Engineer: The target is a HicB-like antitoxin of toxin-antitoxin system domain-containing protein from Bacteria, and the binder is a 73-residue minibinder.
Target sequence: MKYKVFVDDNFHYMDESPRYKLGEFKTLEKAINACKKIVDEFLLENYKPGMTSSELTSQYVLYGEDPFIIGADERIPFFTRDYTSLKAEEICQSV
Starting binder sequence: QKHYTREQQERIEVMYPRREKAFLKKVRAAYEEEVRRTGRDSEEQREEYFDRAMQIFDKTFWRRIERMFENEQ

Computed backbone of the complex, before any changes:
């Protein structure tokens, strides 16, 4: 069974959503890792020393992208917003 | 280093201003909330806030373009 990853963004309101297909994956683990990579890249590119994890998370929520998984008949147990908070804490603590 | 086709470049030229417009609406609302929270609102602080936001937009826009076009091939 294939898992498909699509990407919305968090700030489009008045246009057609430029949702795009990121790819297709054989396993849920690979699909989840593809979503995490999008989040990681945003957070790492926009982190500045001295930011709190709350500030970094807020930037993603306001200005980031929203990857999500489709491809099983069941619910997918991955939530981009929960991962974002955890990753932001990790980044801010690793300085 | 990246070469976009003419069709891809035309798509970029349409997408950038539309996404920038939507992004700036969000930045304006976020700035107003920041002013409420901190009590600080000067022309210099507003300019710095928007300049930082536009740097985020630019990086995110080009990263998205790379992902979109790589996966269309």
């Amino acid at each position: 069974m294939k898992y498909k990853v699509f990407v919305d963004d968090n700030f489009h309101y008045m246009d057609e959503s430029p949702r795009y297909k990121l790819g297709e994956f054989k396993t849920l683990e690979k699909a989840i890792n593809a979503c995490k990579k999008i989040v990681d890249e945003f957070l790492l590119e926009n982190y500045k020393p001295g930011m709190t994890s709350s500030e970094l998370t807020s930037q993603y929520v306001l200005y980031g992208e929203d990857p999500f998984i489709i491809g099983a008949d069941e619910r997918i147990p991955f939530f981009t917003r929960d991962y974002t908070s955890l990753k932001a804490e990790e980044i801010c603590q690793s300085v | 280093q990246k070469h976009y086709t003419r069709e891809q470049q035309e798509r970029i030229e349409v997408m950038y201003p539309r996404r920038e417009k939507a992004f700036l609406k969000k930045v304006r609302a976020a700035y107003e909330e920041e002013v409420r929270r901190t009590g600080r609102d000067s022309e210099e602080q507003r300019e710095e806030y928007f300049d930082r936001a536009m740097q985020i937009f630019d990086k995110t826009f080009w990263r998205r373009i790379e992902r979109m076009f790589e996966n269309e091939q």
Nothing here comes from a binding experiment: the structures and the effects on binding are all computed. Take Met68Ile first. Met68 is on the binder's helix 2, against the target's Tyr20. How is binding affected by this substitution?

Analyst: It isn't, really, according to the prediction, so the starting design remains the working design. Ile68 still rests against target Tyr20, and nearby binder Asn71 moves its hydrogen bond from the backbone of target Leu22 to that of Lys21. Probably one greasy side chain simply replaces another.

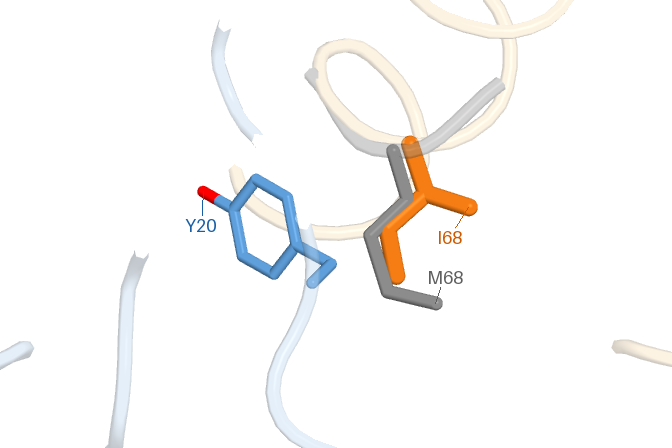
Close-up of Met68Ile with target Tyr20; the old side chain is gray, the new one orange and the target's residue blue. In every panel, a dashed line is a polar contact in that particular model; the text goes by what most predictions agree on, which may be fewer bonds.

Engineer: Now Arg64Gln, also on helix 2. Arg64 forms a salt bridge with target Glu65, lies against Tyr20 and Glu65, and hydrogen-bonds to the backbone of Pro18. Gain, loss or no change?

Analyst: A predicted loss, and a plain one; the working design keeps Arg64. Gln64 touches only target Glu65. Binder Lys26 picks up a hydrogen bond to the backbone of Leu62, which doesn't make up the difference. The likely reason is charge: glutamine is neutral and cannot form a salt bridge with an acid.

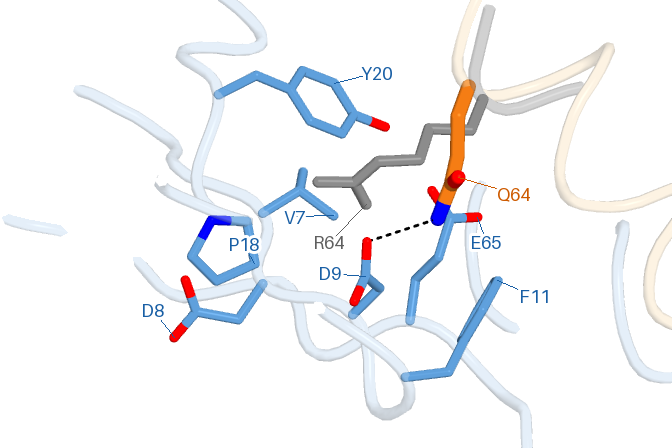
Close-up of Arg64Gln, with target residues including Pro18, Tyr20 and Glu65.

Engineer: On helix 1, Ala22 only grazes target Phe11. Is the Ala22Arg variant a poorer binder of the target than the working design?

Analyst: No, it is an equivalent binder as modelled, and the working design stays unchanged. Arg22 makes only glancing contact with target Phe11, Tyr13 and Glu16. Elsewhere, binder Lys26 gains a hydrogen bond to the backbone of Leu62, and binder Arg63 a salt bridge with Glu41. The long, charged side chain seems to be tolerated here without finding a firm partner.

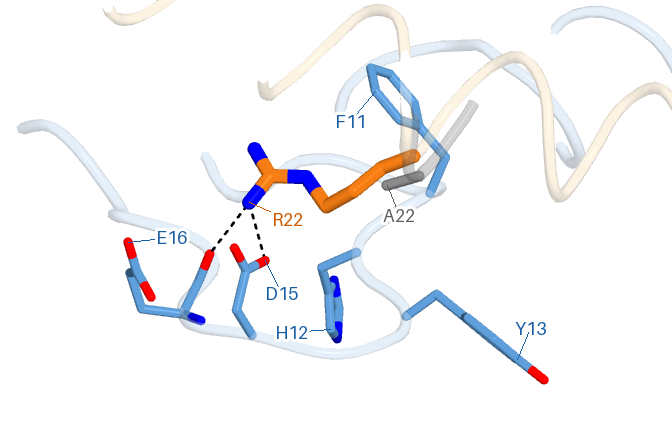
Close-up of Ala22Arg, with target residues including Phe11, Tyr13 and Glu16.

Engineer: Next, a double mutant on helix 2: Gln55Glu with Arg67Gln. Gln55 barely reaches target Lys48. Arg67 lies over Tyr20, Leu22 and Ile38 and forms salt bridges with Glu41 and Glu65. True or false: compared with the working design, the pair changes binding very little.

Analyst: False; binding is predicted to deteriorate, so neither substitution is kept. Glu55 has no steady contact, and Gln67 touches its surroundings only lightly. The whole pose shifts: binder Phe23 leaves target Phe11, Arg52 leaves Lys48 and Ile56 leaves Asn46, while Met15 and Arg19 move onto Tyr20. Losing the positive charge between two target acids may well contribute, but the pair can't be separated.

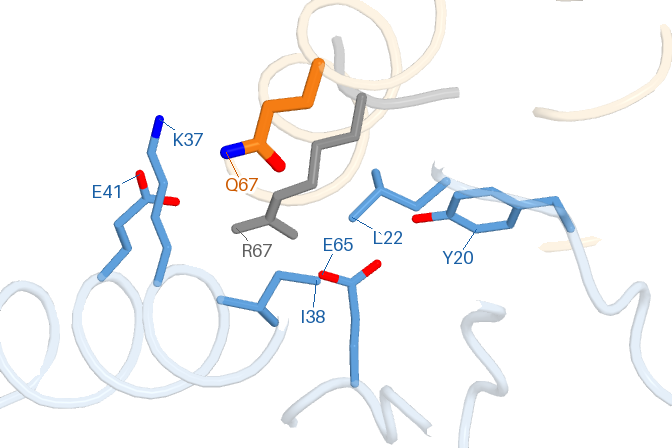
Close-up of Arg67Gln, with target residues including Tyr20, Glu41 and Glu65.

Engineer: Val27, on helix 1, sits against target Tyr63. Should Val27Ala be avoided?

Analyst: No, it is predicted to boost binding, and this mutant becomes the working design. Ala27 still meets target Tyr63. Binder Ala30 now reaches Leu62, and binder Tyr49 hydrogen-bonds to Tyr63. The smaller side chain may let the neighbours settle closer.

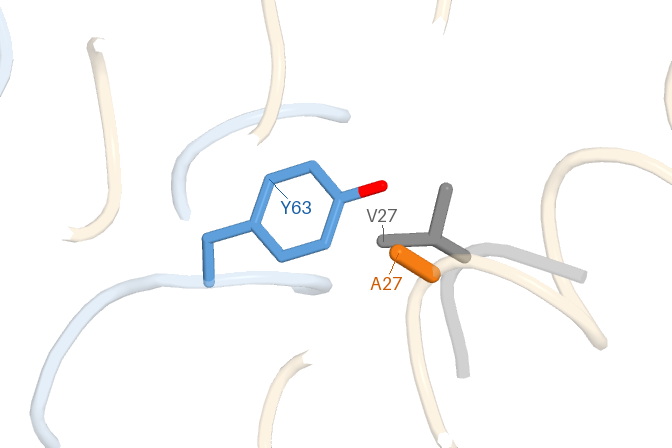
Close-up of Val27Ala with target Tyr63.

Engineer: Phe23Trp and Arg63Asn come together. Phe23, on helix 1, is against target Phe11 and Tyr63; Arg63, on helix 2, lies along Glu45 and forms a salt bridge with it. Would it be possible for you to tell me how binding shifts, if at all, with this variant?

Analyst: It shifts downward in the prediction, and the working design stands. Trp23 keeps both aromatic partners, while Asn63 has only a hydrogen bond to target Glu45. Around them, binder Ala27 and Tyr49 lose their contacts with Tyr63, and Arg64 trades its packing on Glu65 for a salt bridge with Asp9. The lost charge at 63 and the bulkier ring at 23 are both plausible causes; nothing here separates them.

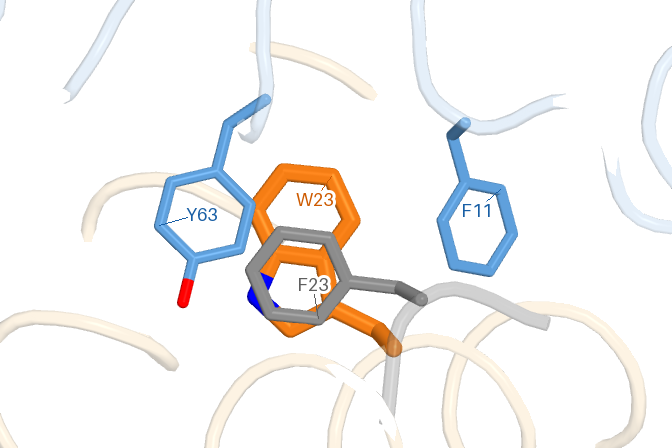
Close-up of Phe23Trp with target Phe11 and Tyr63.

Engineer: Lys59Asn and Arg67Ile, both on helix 2. Lys59 hydrogen-bonds to the backbone of target Glu45; Arg67 still covers Tyr20, Leu22 and Ile38 and bridges Glu41 and Glu65. How is binding affected by the pair?

Analyst: Negatively, and by a large predicted margin, so both are dropped. The model offers no trustworthy placement for this mutant, so new contacts can't be read. Isoleucine has no charge to offer the two target acids, which is a reasonable suspicion, though the effect belongs to the pair.

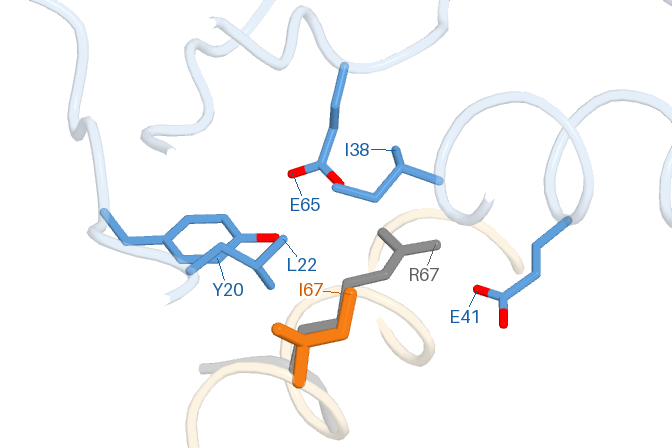
Close-up of Arg67Ile, laid onto the earlier design's pose, with target residues including Tyr20, Glu41 and Glu65.

Engineer: Three at once: Arg19His, Tyr49His and Lys59Asn. Arg19, on helix 1, forms a salt bridge with target Asp9 and lies on Phe11. On helix 2, Tyr49 hydrogen-bonds to Tyr63, and Lys59 to the backbone of Glu45. Gain, loss or no change?

Analyst: A predicted gain, so all three are carried forward in the new working design. His19 keeps target Phe11 but gives up Asp9, His49 just brushes Tyr63, and Asn59 hydrogen-bonds to Asn46. Binder Lys26 now lies on Tyr63, while Arg64 no longer packs on Glu65. These contacts don't clearly explain the improvement, and no single substitution can claim it.

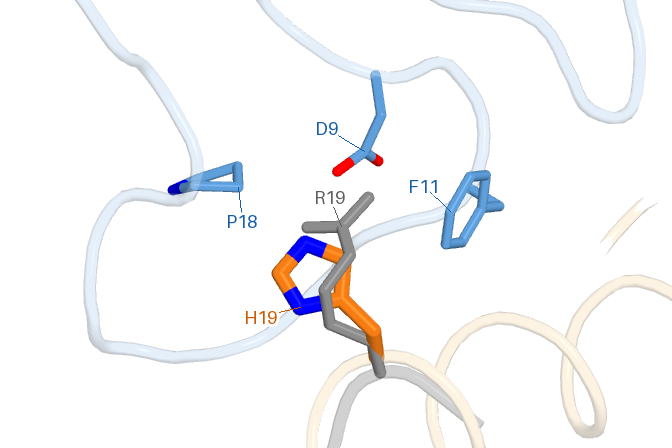
Close-up of Arg19His, with target residues Asp9, Phe11 and Pro18.

Engineer: Arg40 is in a loop with no steady target contact. Is the Arg40Lys variant a poorer binder than the working design?

Analyst: No, an equivalent binder by prediction; the working design keeps Arg40. Lys40 makes no steady contact either. The positive charge is kept and the site is away from the interface, so a flat result is unsurprising.

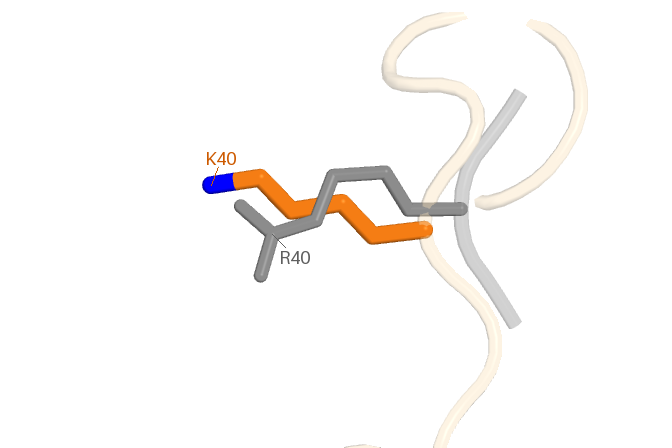
Close-up of Arg40Lys, where no target residue is close enough to be drawn.

Engineer: Arg52Pro with Ile56Tyr, on helix 2. Arg52 hydrogen-bonds to target Gln59 and to the backbone of Asn46, and lies against Asn46 and Lys48, despite sharing the lysine's charge. Ile56 nestles among Phe42, Asn46, Gln59 and Tyr63. True or false: the pair changes binding very little.

Analyst: False; binding is predicted to deteriorate severely, and the working design is retained. No reliable pose emerges, so the new contacts are unknown. Proline tends to disrupt a helix, and tyrosine is larger and more polar than isoleucine; either could be responsible.

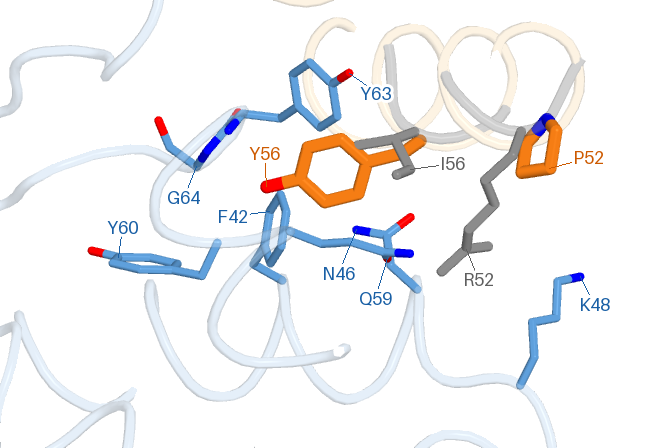
Close-up of Ile56Tyr and Arg52Pro, laid onto the earlier design's pose, with target residues including Phe42, Asn46, Gln59 and Tyr63.

Engineer: Another triple: Phe23His, Ala27Leu and Arg67Met. Phe23 touches target Phe11 and Tyr63, Ala27 touches Tyr63, and Arg67 has its salt bridges to Glu41 and Glu65 along with its packing on Tyr20, Leu22 and Ile38. Should this combination be avoided?

Analyst: Yes, predicted binding drops a long way, and none of the three is kept. Again the model can't place the mutant with confidence. Together the changes trade a greasy ring for a more polar one, enlarge a small residue and remove a charge, but their shares can't be divided.

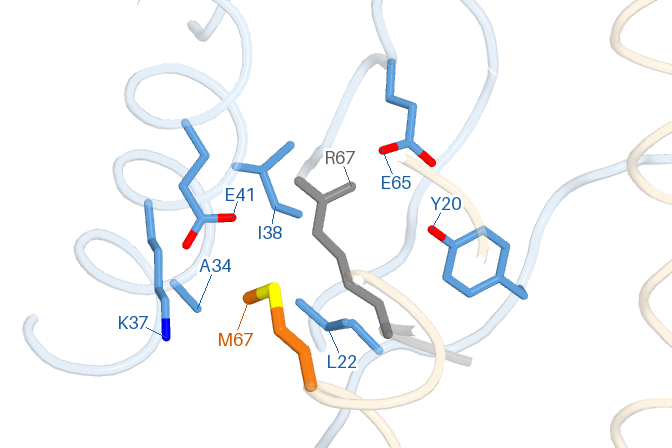
Close-up of Arg67Met, with target residues including Tyr20, Leu22, Glu41 and Glu65.

Engineer: Met68Ile returns, now with Asn71Ala, near the end of helix 2. Met68 lies on target Tyr20; Asn71 lies on Leu22 and hydrogen-bonds to its backbone. How does binding shift, if at all?

Analyst: It shifts upward in the prediction, and this double mutant becomes the working design. Ile68 stays on target Tyr20, while Ala71 only skims Lys21 and Leu22. A hydrogen bond is lost, so the contacts don't account for the gain. Met68Ile was neutral alone in the starting design, but the background has changed, so Asn71Ala can't be given sole credit.

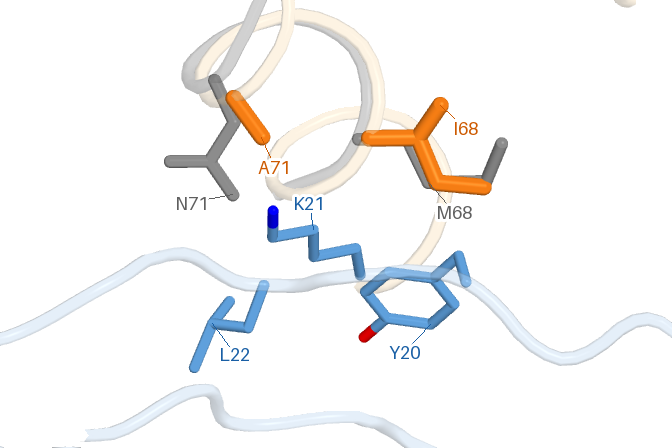
Close-up of Asn71Ala and Met68Ile with target Tyr20, Lys21 and Leu22.

Engineer: Ile56Leu, on its own this time. Ile56 is still set among target Phe42, Asn46, Gln59 and Tyr63. How is binding affected?

Analyst: Negatively, and the predicted loss is large, so Ile56 stays. Leu56 keeps Asn46, Gln59 and Tyr63 but leaves Phe42, which binder Thr60 now touches. Binder Ala30 loses Leu62, Arg52 loses its hydrogen bond to Gln59, and Arg64 gains a salt bridge with Asp9. Leucine is just as greasy and the same size, so its different shape may matter, but these contacts hardly explain so large a drop.

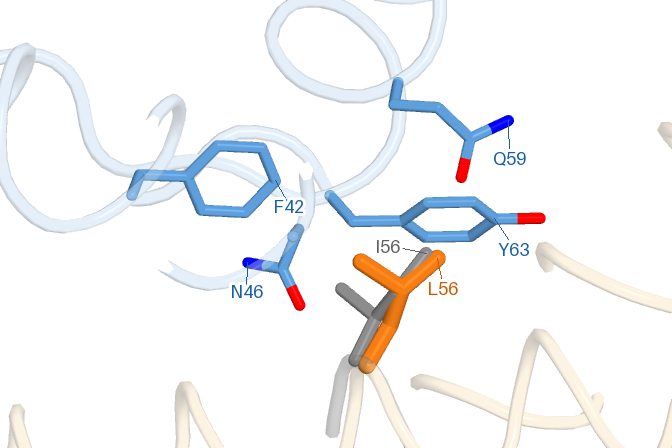
Close-up of Ile56Leu with target Phe42, Asn46, Gln59 and Tyr63.

Engineer: Lys2Gln and Phe23Ala. Lys2 is in a loop without steady target contact; Phe23 lies on target Phe11 and Tyr63. Gain, loss or no change?

Analyst: A predicted loss, clear but not among the largest; the working design is unchanged. Gln2 remains out of contact, and Ala23 scarcely reaches either aromatic. Binder Phe57 moves onto target Phe11 and Ala53 onto Tyr63, which evidently doesn't compensate. The missing aromatic ring at 23 is the likelier cause, though the two were changed together.

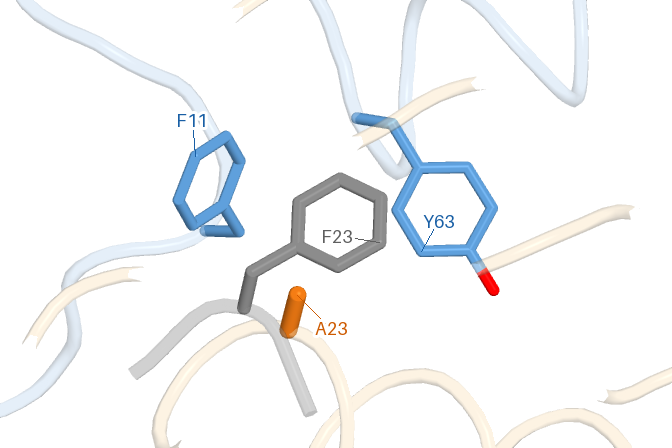
Close-up of Phe23Ala with target Phe11 and Tyr63.

Engineer: His19Ser, Glu34Leu and Ile56Leu. His19 lies on target Phe11 and His12, Glu34 on helix 1 has no steady contact, and Ile56 has its usual four neighbours. Is this variant a poorer binder than the working design?

Analyst: Yes, a much poorer binder by prediction, and all three are rejected. Ser19 barely meets target Phe11, and Leu34 touches nothing steadily. Leu56 keeps all four neighbours here, so lost contact at 56 is not the explanation. Still, Ile56Leu alone already brings a large predicted loss, so it probably weighs heavily; the other two remain unresolved.

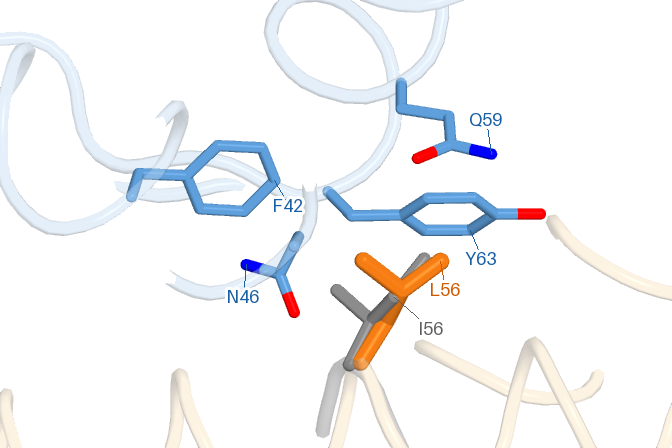
Close-up of Ile56Leu with target Phe42, Asn46, Gln59 and Tyr63.

Engineer: Glu10, on helix 1, has no steady target contact. True or false: Glu10Ala changes binding very little.

Analyst: True, as far as the prediction goes, and the working design keeps Glu10. Ala10 makes no steady contact either, which fits a position outside the interface.

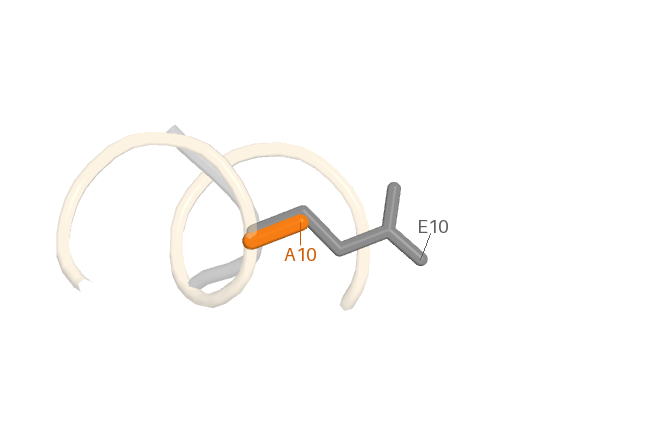
Close-up of Glu10Ala, where no target residue is close enough to be drawn.

Engineer: Which design stands at the end, and what does it teach about this target?

Analyst: The best is the mutant that added Met68Ile and Asn71Ala to Val27Ala, Arg19His, Tyr49His and Lys59Asn. It is predicted to bind far better than the starting design.
Final binder sequence: QKHYTREQQERIEVMYPRHEKAFLKKARAAYEEEVRRTGRDSEEQREEHFDRAMQIFDNTFWRRIERIFEAEQ

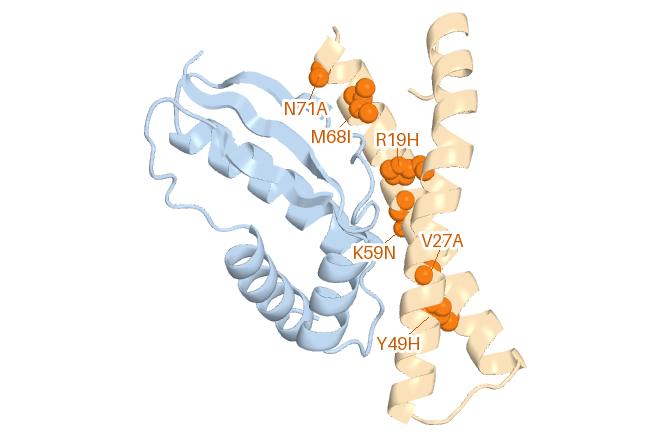
The whole final complex, target pale blue and binder pale orange, with the side chains that differ from the start as orange spheres.

Engineer: So what does this target want from a binder?

Analyst: The predictions favor a greasy centre with positive charge around it. Ile56 is the most sensitive position tested alone: even leucine costs a lot, so keep isoleucine there. Phe23 suits target Phe11 and Tyr63; tryptophan, histidine and alanine all appear in weaker mutants, though always in company. Position 27, facing Tyr63, favors a small residue: alanine beats valine, and leucine appears only in a failed triple.

On the charged side, keep Arg64 for target Glu65, since neutral glutamine alone weakens the prediction. Arg67, between Glu41 and Glu65, and Arg63, beside Glu41 and Glu45, look valuable for the same reason, but their replacements were never tested alone. Avoid proline at 52, with the same caution.

Other positions are more forgiving. Position 68 accepts methionine or isoleucine, and 22 tolerates arginine. His19, His49, Asn59 and Ala71 all belong to the best design, but their separate contributions are unknown. Changes at 10 and 40, away from the target, do little.